# Reading an antibody interface on acylphosphatase

A tyrosine sits in a loop of acylphosphatase, next to an aspartate and beside a stretch of β-strands rich in charged side chains. This is the site addressed by the binder here, an antibody Fv. Every structure and binding effect described is a computed prediction and may be mistaken.

Target: MRPSAFPSWSPPARSRTPSLASPERRRLKAEIFGDVQGVGFRYFAQSHARRLGLEGYVRNRYDGAVEVEAEGSADALEGFLDLLRQGPRAARIQDVAVAWLPARGDLGPFGVRG

Starting Fv: VH: EVKLLESGPGLVQPSQTLSLTCTVSGFSLTTYAVSWVRQPPGKGLEWIAAILSNGKTKYNSALKSRLSINRDTSKSQVFLKMNSLQTEDTAIYFCTRPGTVENPDYWGPGTMVTVSS VL: DIQMTQSPPSLSASLGDKVTITCQASQDISNDVAWYQQKPGKAPRQLIRYADLLVLGTPSRFSGSGSGRDFSFSISNVASEDIASYYCLQYEDPYTFGAGTKLEIK

Here is the predicted structure of the unmutated complex.
Amino acid sequence: MRPSAFPSWSPPARSRTPSLASPERRRLKAEIFGDVQGVGFRYFAQSHARRLGLEGYVRNRYDGAVEVEAEGSADALEGFLDLLRQGPRAARIQDVAVAWLPARGDLGPFGVRG
Amino acid sequence: EVKLLESGPGLVQPSQTLSLTCTVSGFSLTTYAVSWVRQPPGKGLEWIAAILSNGKTKYNSALKSRLSINRDTSKSQVFLKMNSLQTEDTAIYFCTRPGTVENPDYWGPGTMVTVSS
Amino acid sequence: DIQMTQSPPSLSASLGDKVTITCQASQDISNDVAWYQQKPGKAPRQLIRYADLLVLGTPSRFSGSGSGRDFSFSISNVASEDIASYYCLQYEDPYTFGAGTKLEIK
Repeated sequence: MRPSAFPSWSPPARSRTPSLASPERRRLKAEIFGDVQGVGFRYFAQSHARRLGLEGYVRNRYDGAVEVEAEGSADALEGFLDLLRQGPRAARIQDVAVAWLPARGDLGPFGVRG
Repeated sequence: EVKLLESGPGLVQPSQTLSLTCTVSGFSLTTYAVSWVRQPPGKGLEWIAAILSNGKTKYNSALKSRLSINRDTSKSQVFLKMNSLQTEDTAIYFCTRPGTVENPDYWGPGTMVTVSS
Repeated sequence: DIQMTQSPPSLSASLGDKVTITCQASQDISNDVAWYQQKPGKAPRQLIRYADLLVLGTPSRFSGSGSGRDFSFSISNVASEDIASYYCLQYEDPYTFGAGTKLEIK
């Protein structure tokens, strides 16, 4: 028997200005650490995110990490996260930190931001 | 468990060179950057240098001509060298590792450096 | 050279107050702002990153907002344990702390 855990099954009062975010859309923030810059990571991420229909960005951080933020369906994001944990062949990924966030609809087409 | 610990000379004289060591444990220097941040008594925080996971170095532009940061990854140590010390370099010196979306940042307790003749 | 202009330099508040601290960047830094708390004699502690994302262990009465150049940090329901100095940090390129805000409880 699975416990009942769906607090969102009954919608509350309607919003007069509907949220731009879809309830089925999710947002992923990922931080990738290791030998991950200068190894084609941003191209790898952009290519896969676009194929999966995700909005967002990838960028290099000053501290040597690669930062990714993406929005889309939960399934596409889970698949994308698996690819980020794999990375391109030249990368040596030593840690991936992940936050799952509410969608905001503010990311635009997936691109490289630096 | 992530830890950082600074060690240094305590008291130095003007014009001498400061050498500080940050010994880390619980993470690899090839995974995360480490920064040095200082705080003069009664004053604010000042970032001074970092060494990235790939060994690339970054420096506060105002101090860059006097600074050198290096590491020994096999000993889990990061080294800061600052030349031509003056009394204005008196501060607590911290080493720090940035956190992630899953973990808080980590700071050593700091080591006091007093530059006095 | 990215400057972070933090204000006010000090605040005096009563328990239960809401207080707000601001930082202004000299250029667009997206959301690359963190907020730090430093209690007397202790190392700083990051409370917020990415302008509005609470770091693990940060009480929910702390909040942040802003993007671009203008950023705010607020404490609702100020408690005695909130006596500290607070600093913004830009980490777009490379690092710059604001000058700090000292919070005292009356």

H: marks the antibody's heavy chain and L: its light chain, while unprefixed residues, such as that loop's Tyr62, belong to the target. Numbering runs sequentially along each chain. Each design is made from, and compared with, the working design, meaning the best so far.

## Glutamate in place of H:Ala33, leucine in place of H:Pro98

Q: H:Ala33 in CDR-H1 rests against Asp63, which H:Pro98 in CDR-H3 only grazes. What do glutamate and leucine do here?

A: Computed binding goes down sharply, and no reliable pose emerges. Glutamate may repel Asp63, and losing proline may loosen the loop, but the two effects cannot be separated.

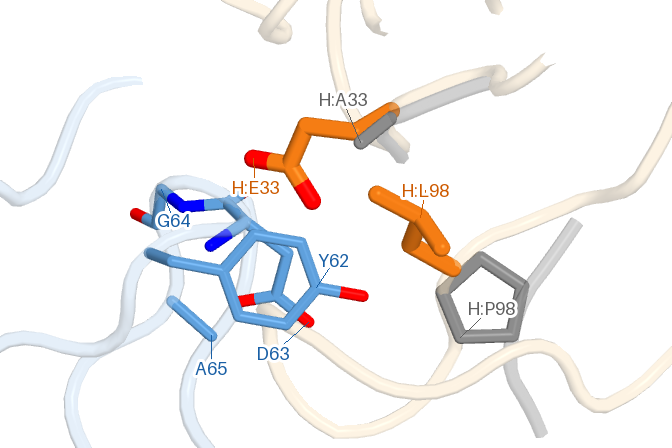
Glutamate at H:33 and leucine at H:98, overlaid on the earlier pose near Tyr62 and Asp63, with old side chains gray, new ones orange and target residues blue. In every panel, a dashed line is a polar contact in that particular model; a bond that most other predictions lack is treated as absent in the text.

## Glutamine in place of H:Leu52, tryptophan in place of L:Tyr50

Q: H:Leu52 in CDR-H2 contacts Tyr62 and Asp63. L:Tyr50 in CDR-L2 lies against Lys29, Glu31 and Glu67, hydrogen-bonding to both glutamates and Arg61. How do glutamine and tryptophan compare?

A: The pair is predicted to be neutral and is not kept. Glutamine hydrogen-bonds to the Tyr62 backbone. Tryptophan retains the packing and the Glu67 bond, suggesting that another large aromatic can serve.

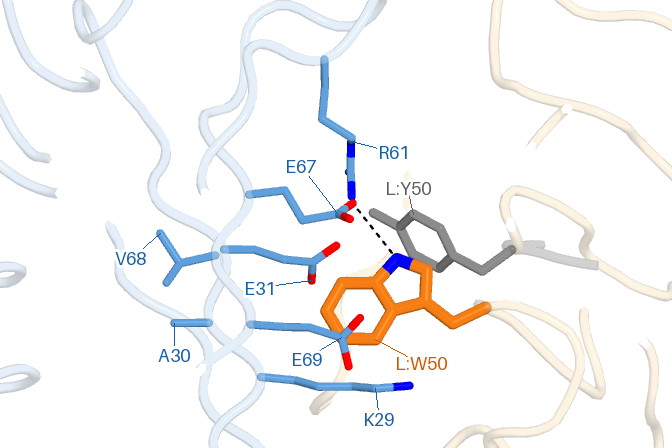
Tryptophan at L:50 with Lys29, Glu31, Arg61 and Glu67.

## Arginine in place of H:Lys56

Q: H:Lys56 in CDR-H2 has no lasting contact with the target. Does arginine change anything?

A: Predicted affinity is about the same, so lysine stays. Arginine finds no steady partner either and preserves the charge, which probably explains the result.

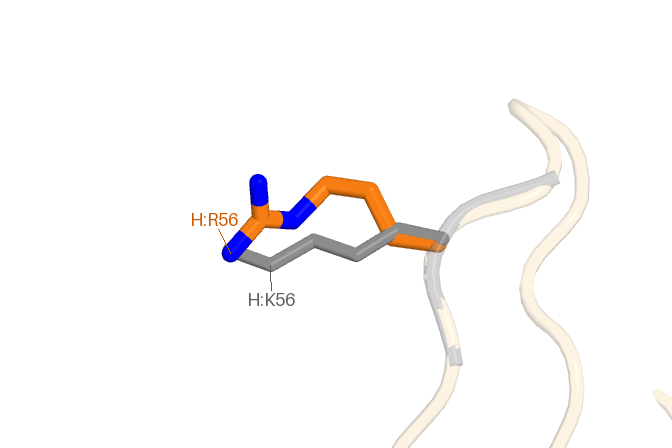
Arginine at H:56, with no target residue near enough to draw.

## Glutamine in place of H:Ser53, serine in place of L:Asp52

Q: H:Ser53 in CDR-H2 just brushes Gly34, Asp63 and Gly64, while L:Asp52 in CDR-L2 forms a salt bridge with Arg104. What follows from glutamine and serine?

A: The modelled interface improves, and this becomes the working design. Glutamine hydrogen-bonds to the backbones of Gly34 and Gly64, while serine makes no steady contact. Glycines leave their backbone accessible to a long polar side chain, a plausible source of the gain, although neither swap is tested alone.

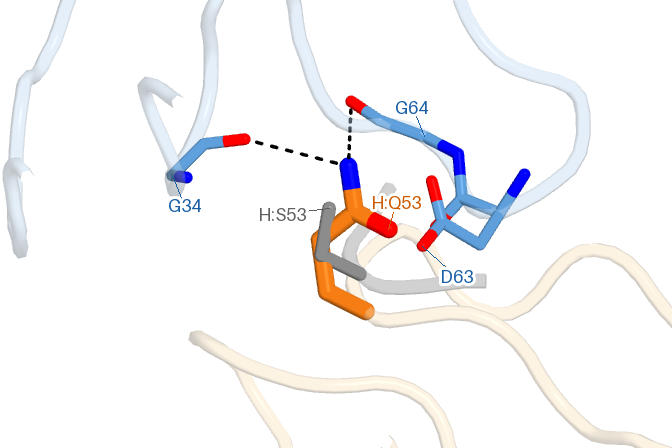
Glutamine at H:53 with Gly34, Asp63 and Gly64.

## Leucine in place of L:Tyr50

Q: L:Tyr50 packs against the strands and hydrogen-bonds to Glu31, Arg61 and Glu67. What happens with leucine?

A: Predicted affinity is much lower. Leucine still touches Lys29 and Glu31 but makes no hydrogen bonds, and the pose moves. This charged patch seems to suit a broad ring with a hydrogen-bond donor, which both tyrosine and tryptophan supply.

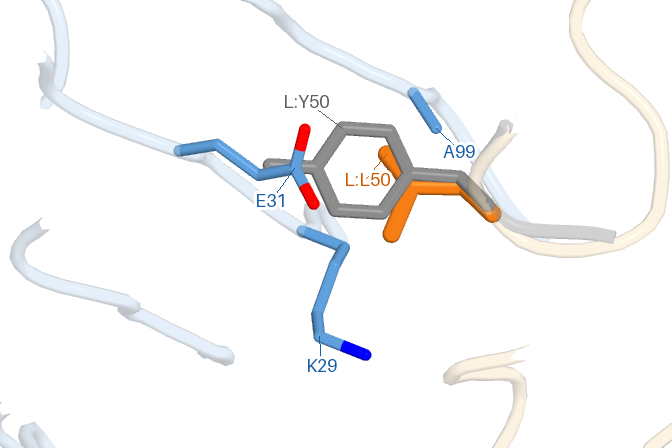
Leucine at L:50 with Lys29, Glu31 and Ala99.

## Glutamate in place of H:Pro98, isoleucine in place of L:Asp93

Q: H:Pro98 grazes Asp63, and L:Asp93 in CDR-L3 leans on Tyr62. How does a design with glutamate and isoleucine fare?

A: The combination is predicted to be strongly deleterious, with no dependable pose. An acid near Asp63 or the loss of proline could be responsible, and isoleucine's share is unknown.

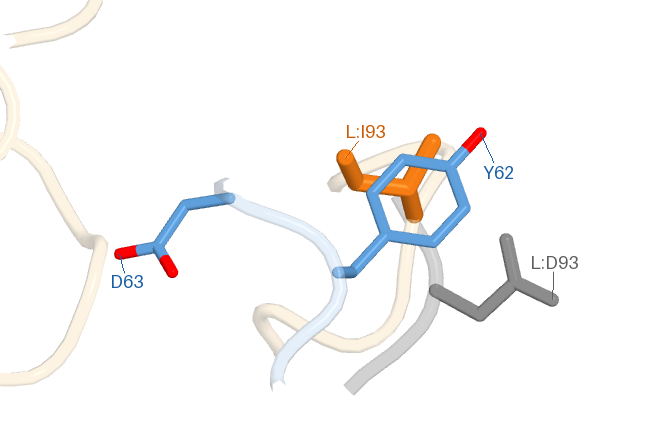
Isoleucine at L:93, overlaid on the earlier pose near Tyr62 and Asp63.

## Leucine in place of H:Thr31

Q: H:Thr31 in CDR-H1 both touches and hydrogen-bonds to Gln94. What does leucine bring?

A: Computed binding goes down a long way. Leucine contacts Gly34, Asp35, Arg92 and Gln94, but the hydrogen bond is gone, the pose shifts, and H:Glu102 loses its bond to the Val98 backbone. A bulky hydrophobe probably fits these polar surroundings poorly.

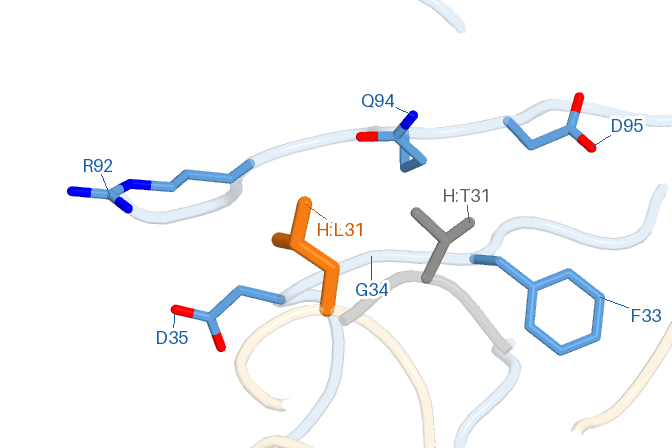
Leucine at H:31 with Gly34, Asp35, Arg92 and Gln94.

## Arginine in place of H:Gln53, tryptophan in place of L:Tyr95

Q: H:Gln53 bonds to the Gly34 and Gly64 backbones, and L:Tyr95 in CDR-L3 lightly touches Asp63. What is the effect of arginine and tryptophan?

A: The modelled interface deteriorates severely, leaving no trustworthy pose. Both replacements are larger, so crowding by either is possible.

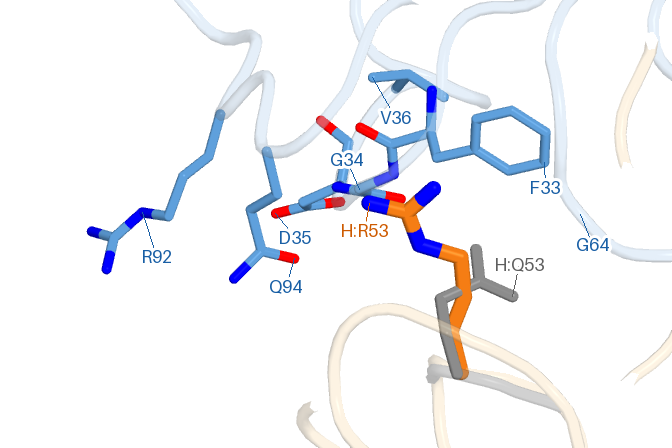
Arginine at H:53, overlaid on the earlier pose near Gly34, Gly64 and Arg92.

## Histidine in place of H:Tyr32, isoleucine in place of H:Lys58

Q: H:Tyr32 in CDR-H1 packs against Phe33 and Asp95 and hydrogen-bonds to the latter. H:Lys58 in CDR-H2 skims Tyr62. How do histidine and isoleucine perform?

A: Predicted affinity is lower. Histidine loses Phe33 and scarcely reaches Asp95, while isoleucine skims Tyr62 as lysine does. The shorter ring is the likelier cause, though it is not isolated.

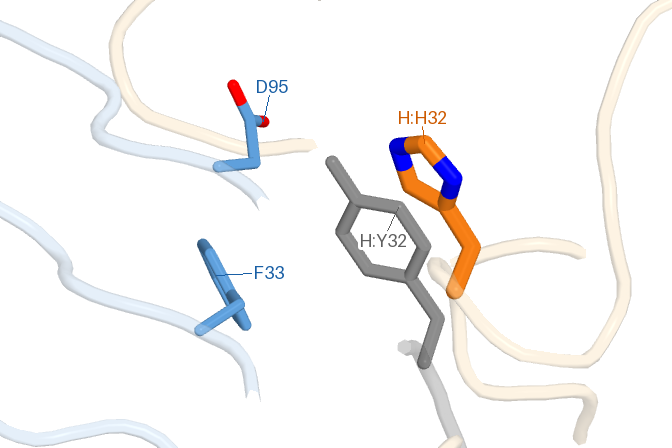
Histidine at H:32 with Phe33 and Asp95.

## Glutamate in place of H:Thr100

Q: H:Thr100 in CDR-H3 sits against Phe33 and Ala97. What does glutamate do there?

A: Computed binding goes down steeply, and the Fv finds no convincing pose. The swap would put a negative charge against nonpolar side chains and near Glu31, both probably costly.

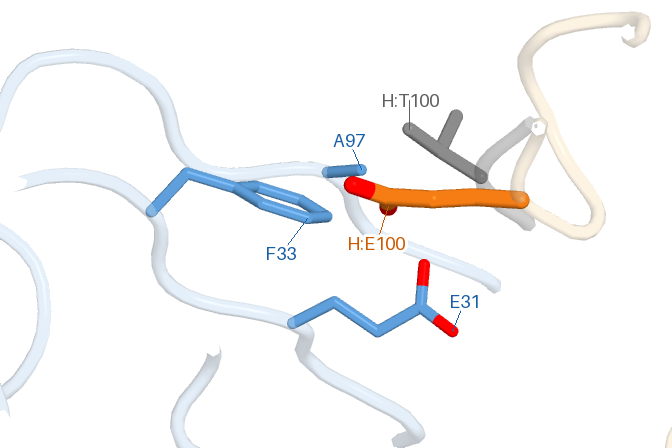
Glutamate at H:100, overlaid on the earlier pose near Glu31, Phe33 and Ala97.

## Serine in place of H:Pro98

Q: H:Pro98 makes only glancing contact with Asp63. What is expected of serine?

A: This single swap is predicted to be highly deleterious, and no reliable pose remains. So slight a contact cannot explain that. Proline restricts the backbone and may hold CDR-H3 in shape, which also fits the leucine and glutamate designs.

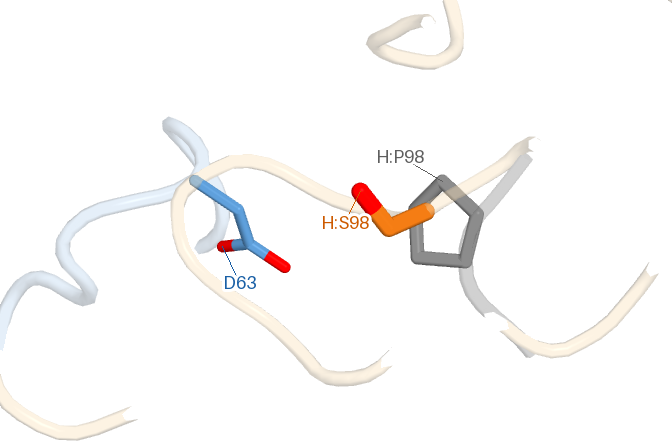
Serine at H:98, overlaid on the earlier pose near Asp63.

## Alanine in place of L:Pro94

Q: L:Pro94 in CDR-L3 packs against Tyr62. What does alanine do?

A: Computed binding goes up, and alanine joins the working design. It hardly touches Tyr62, so the contacts do not explain the gain. Perhaps this loop settles better without proline's constraint.

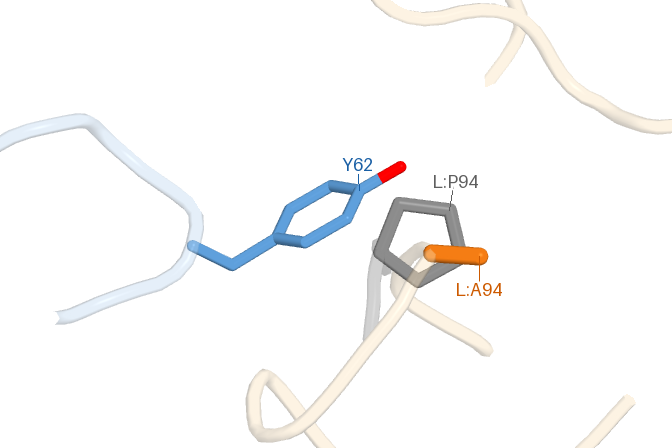
Alanine at L:94 with Tyr62.

## Phenylalanine in place of H:Tyr32, valine in place of L:Ala94

Q: H:Tyr32 spans Phe33 and Asp95, while L:Ala94 brushes Tyr62. How do phenylalanine and valine compare?

A: The modelled interface deteriorates. Phenylalanine keeps Phe33 but loses Asp95, and the hydrogen bond from H:Thr30 to Gln94 also disappears. Valine only brushes Tyr62. The missing hydroxyl probably matters, though valine may contribute.

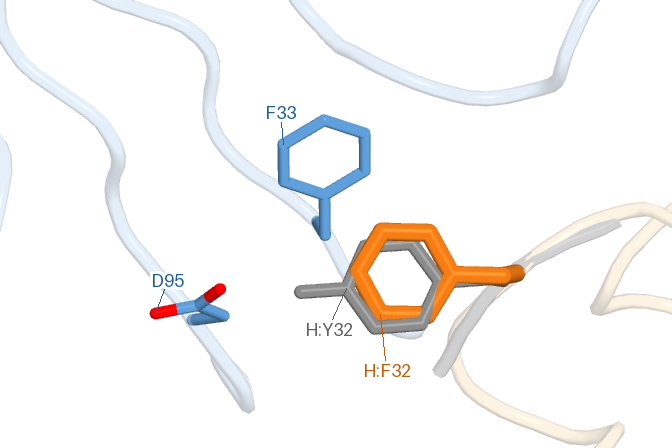
Phenylalanine at H:32 with Phe33 and Asp95.

## Glycine in place of L:Ala94

Q: L:Ala94 has only a faint contact with Tyr62. Does glycine make a difference?

A: Predicted affinity is essentially unchanged, and alanine stays. Glycine is just as loosely engaged, and L:Asp93 slips off Tyr62. Alanine's methyl group apparently adds little.

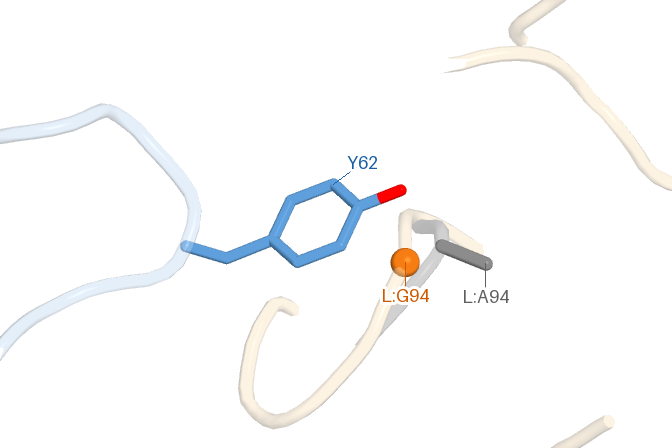
Glycine at L:94 with Tyr62.

## Leucine in place of H:Glu102, glutamate in place of L:Tyr91

Q: H:Glu102 in CDR-H3 touches Ala97 and hydrogen-bonds to the Val98 backbone. L:Tyr91 in CDR-L3 grazes Tyr62. What comes of leucine and glutamate?

A: The pair is predicted to be beneficial, and both swaps enter the working design. Leucine rests on Ala99, and glutamate forms a salt bridge with Arg61. L:Ser30 gains a hydrogen bond to Arg59, while L:Tyr50 loses its bond to Glu67. Each new side chain suits its partner chemically, so either or both could account for the gain.

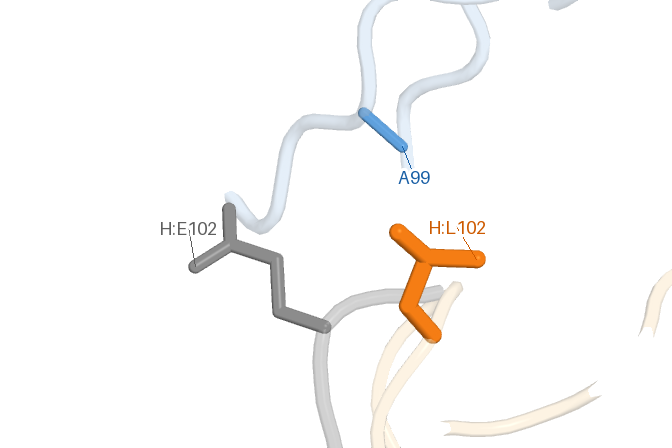
Leucine at H:102 with Ala99.

## Serine in place of H:Pro98, isoleucine in place of H:Thr100

Q: H:Pro98 now packs against Asp63, and H:Thr100 against Phe33 and Ala97. How do serine and isoleucine fare together?

A: Predicted affinity is far lower, with no credible pose. Serine alone has the same effect in an earlier design, so this says little about isoleucine.

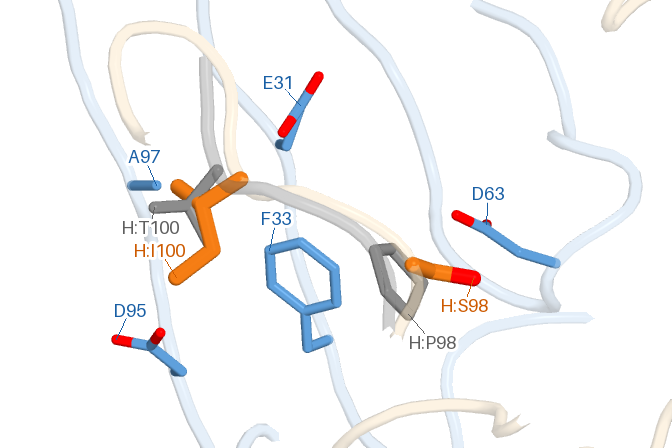
Serine at H:98 and isoleucine at H:100, overlaid on the earlier pose near Phe33, Asp63 and Ala97.

## Glutamine in place of L:Asp32, methionine in place of L:Ala94

Q: L:Asp32 in CDR-L1 now forms a salt bridge with Arg61, and L:Ala94 brushes Tyr62. What do glutamine and methionine change?

A: Computed binding holds about level, and neither swap is kept. Glutamine hydrogen-bonds to Arg59 and Glu67, and methionine packs against Tyr62. The salt bridge goes, however, as do the bonds from L:Ser30 and L:Asn31 to Arg59, so gains and losses may cancel.

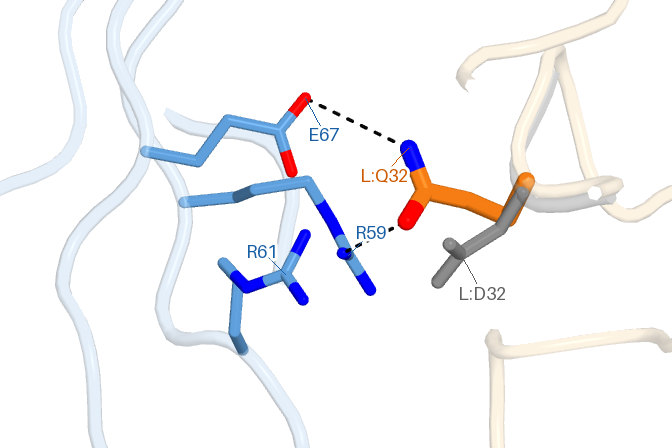
Glutamine at L:32 with Arg59, Arg61 and Glu67.

## Glycine in place of H:Tyr32

Q: H:Tyr32 covers Phe33 and hydrogen-bonds to Asp95. What happens with glycine?

A: Computed binding goes down. Glycine makes no steady contact, and the bonds from H:Thr31 to Gln94 and from H:Gln53 to Gly34 also vanish. Tyrosine seems both to engage the target and to steady its neighbours.

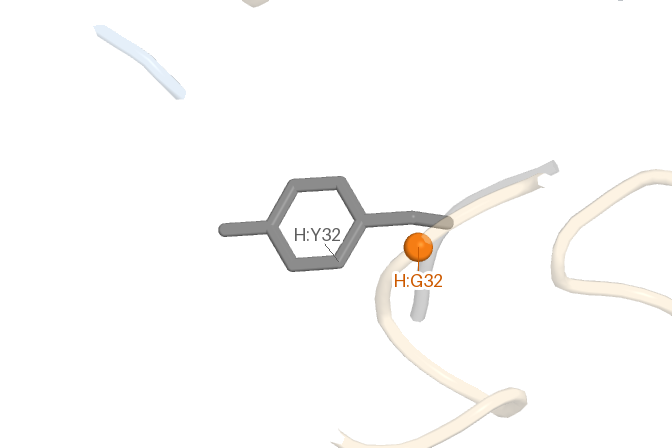
Glycine at H:32, with no target residue near enough to draw.

## What this target wants

The best design overall carries H:Gln53, H:Leu102, L:Ser52, L:Glu91 and L:Ala94. Its predicted affinity is much higher than that of the starting Fv, and its interface is modelled with confidence.

Final Fv: VH: EVKLLESGPGLVQPSQTLSLTCTVSGFSLTTYAVSWVRQPPGKGLEWIAAILQNGKTKYNSALKSRLSINRDTSKSQVFLKMNSLQTEDTAIYFCTRPGTVLNPDYWGPGTMVTVSS VL: DIQMTQSPPSLSASLGDKVTITCQASQDISNDVAWYQQKPGKAPRQLIRYASLLVLGTPSRFSGSGSGRDFSFSISNVASEDIASYYCLQEEDAYTFGAGTKLEIK

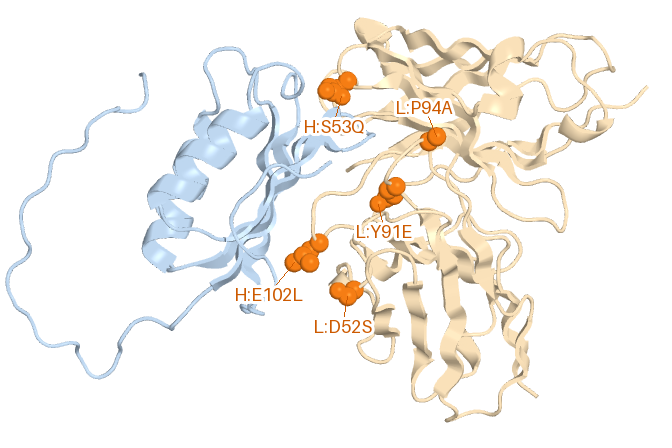
The final complex, with the target pale blue, the binder pale orange and side chains that differ from the start as orange spheres.

On the heavy chain, the predictions favor a small polar threonine at H:31 for Gln94, and tyrosine at H:32, with its ring on Phe33 and its hydroxyl at Asp95. Glutamine at H:53 suits the exposed glycine backbones. In CDR-H3 they favor proline at H:98 and uncharged side chains along the strands: H:Thr100 on Phe33 and Ala97, H:Val101 with its backbone bonded to Glu31, and H:Leu102 on Ala99.

On the light chain, they favor an aromatic hydrogen-bond donor at L:50, acids at L:32 and L:91 facing Arg61, and polar partners for Arg59. Alanine or glycine serves at L:94. The support for H:Gln53, H:Leu102 and L:Glu91 comes from paired swaps, so their individual worth is uncertain.

The predictions argue against replacing H:Pro98, trimming H:Tyr32, placing an acid at H:100, or putting leucine where H:Thr31 or L:Tyr50 makes hydrogen bonds.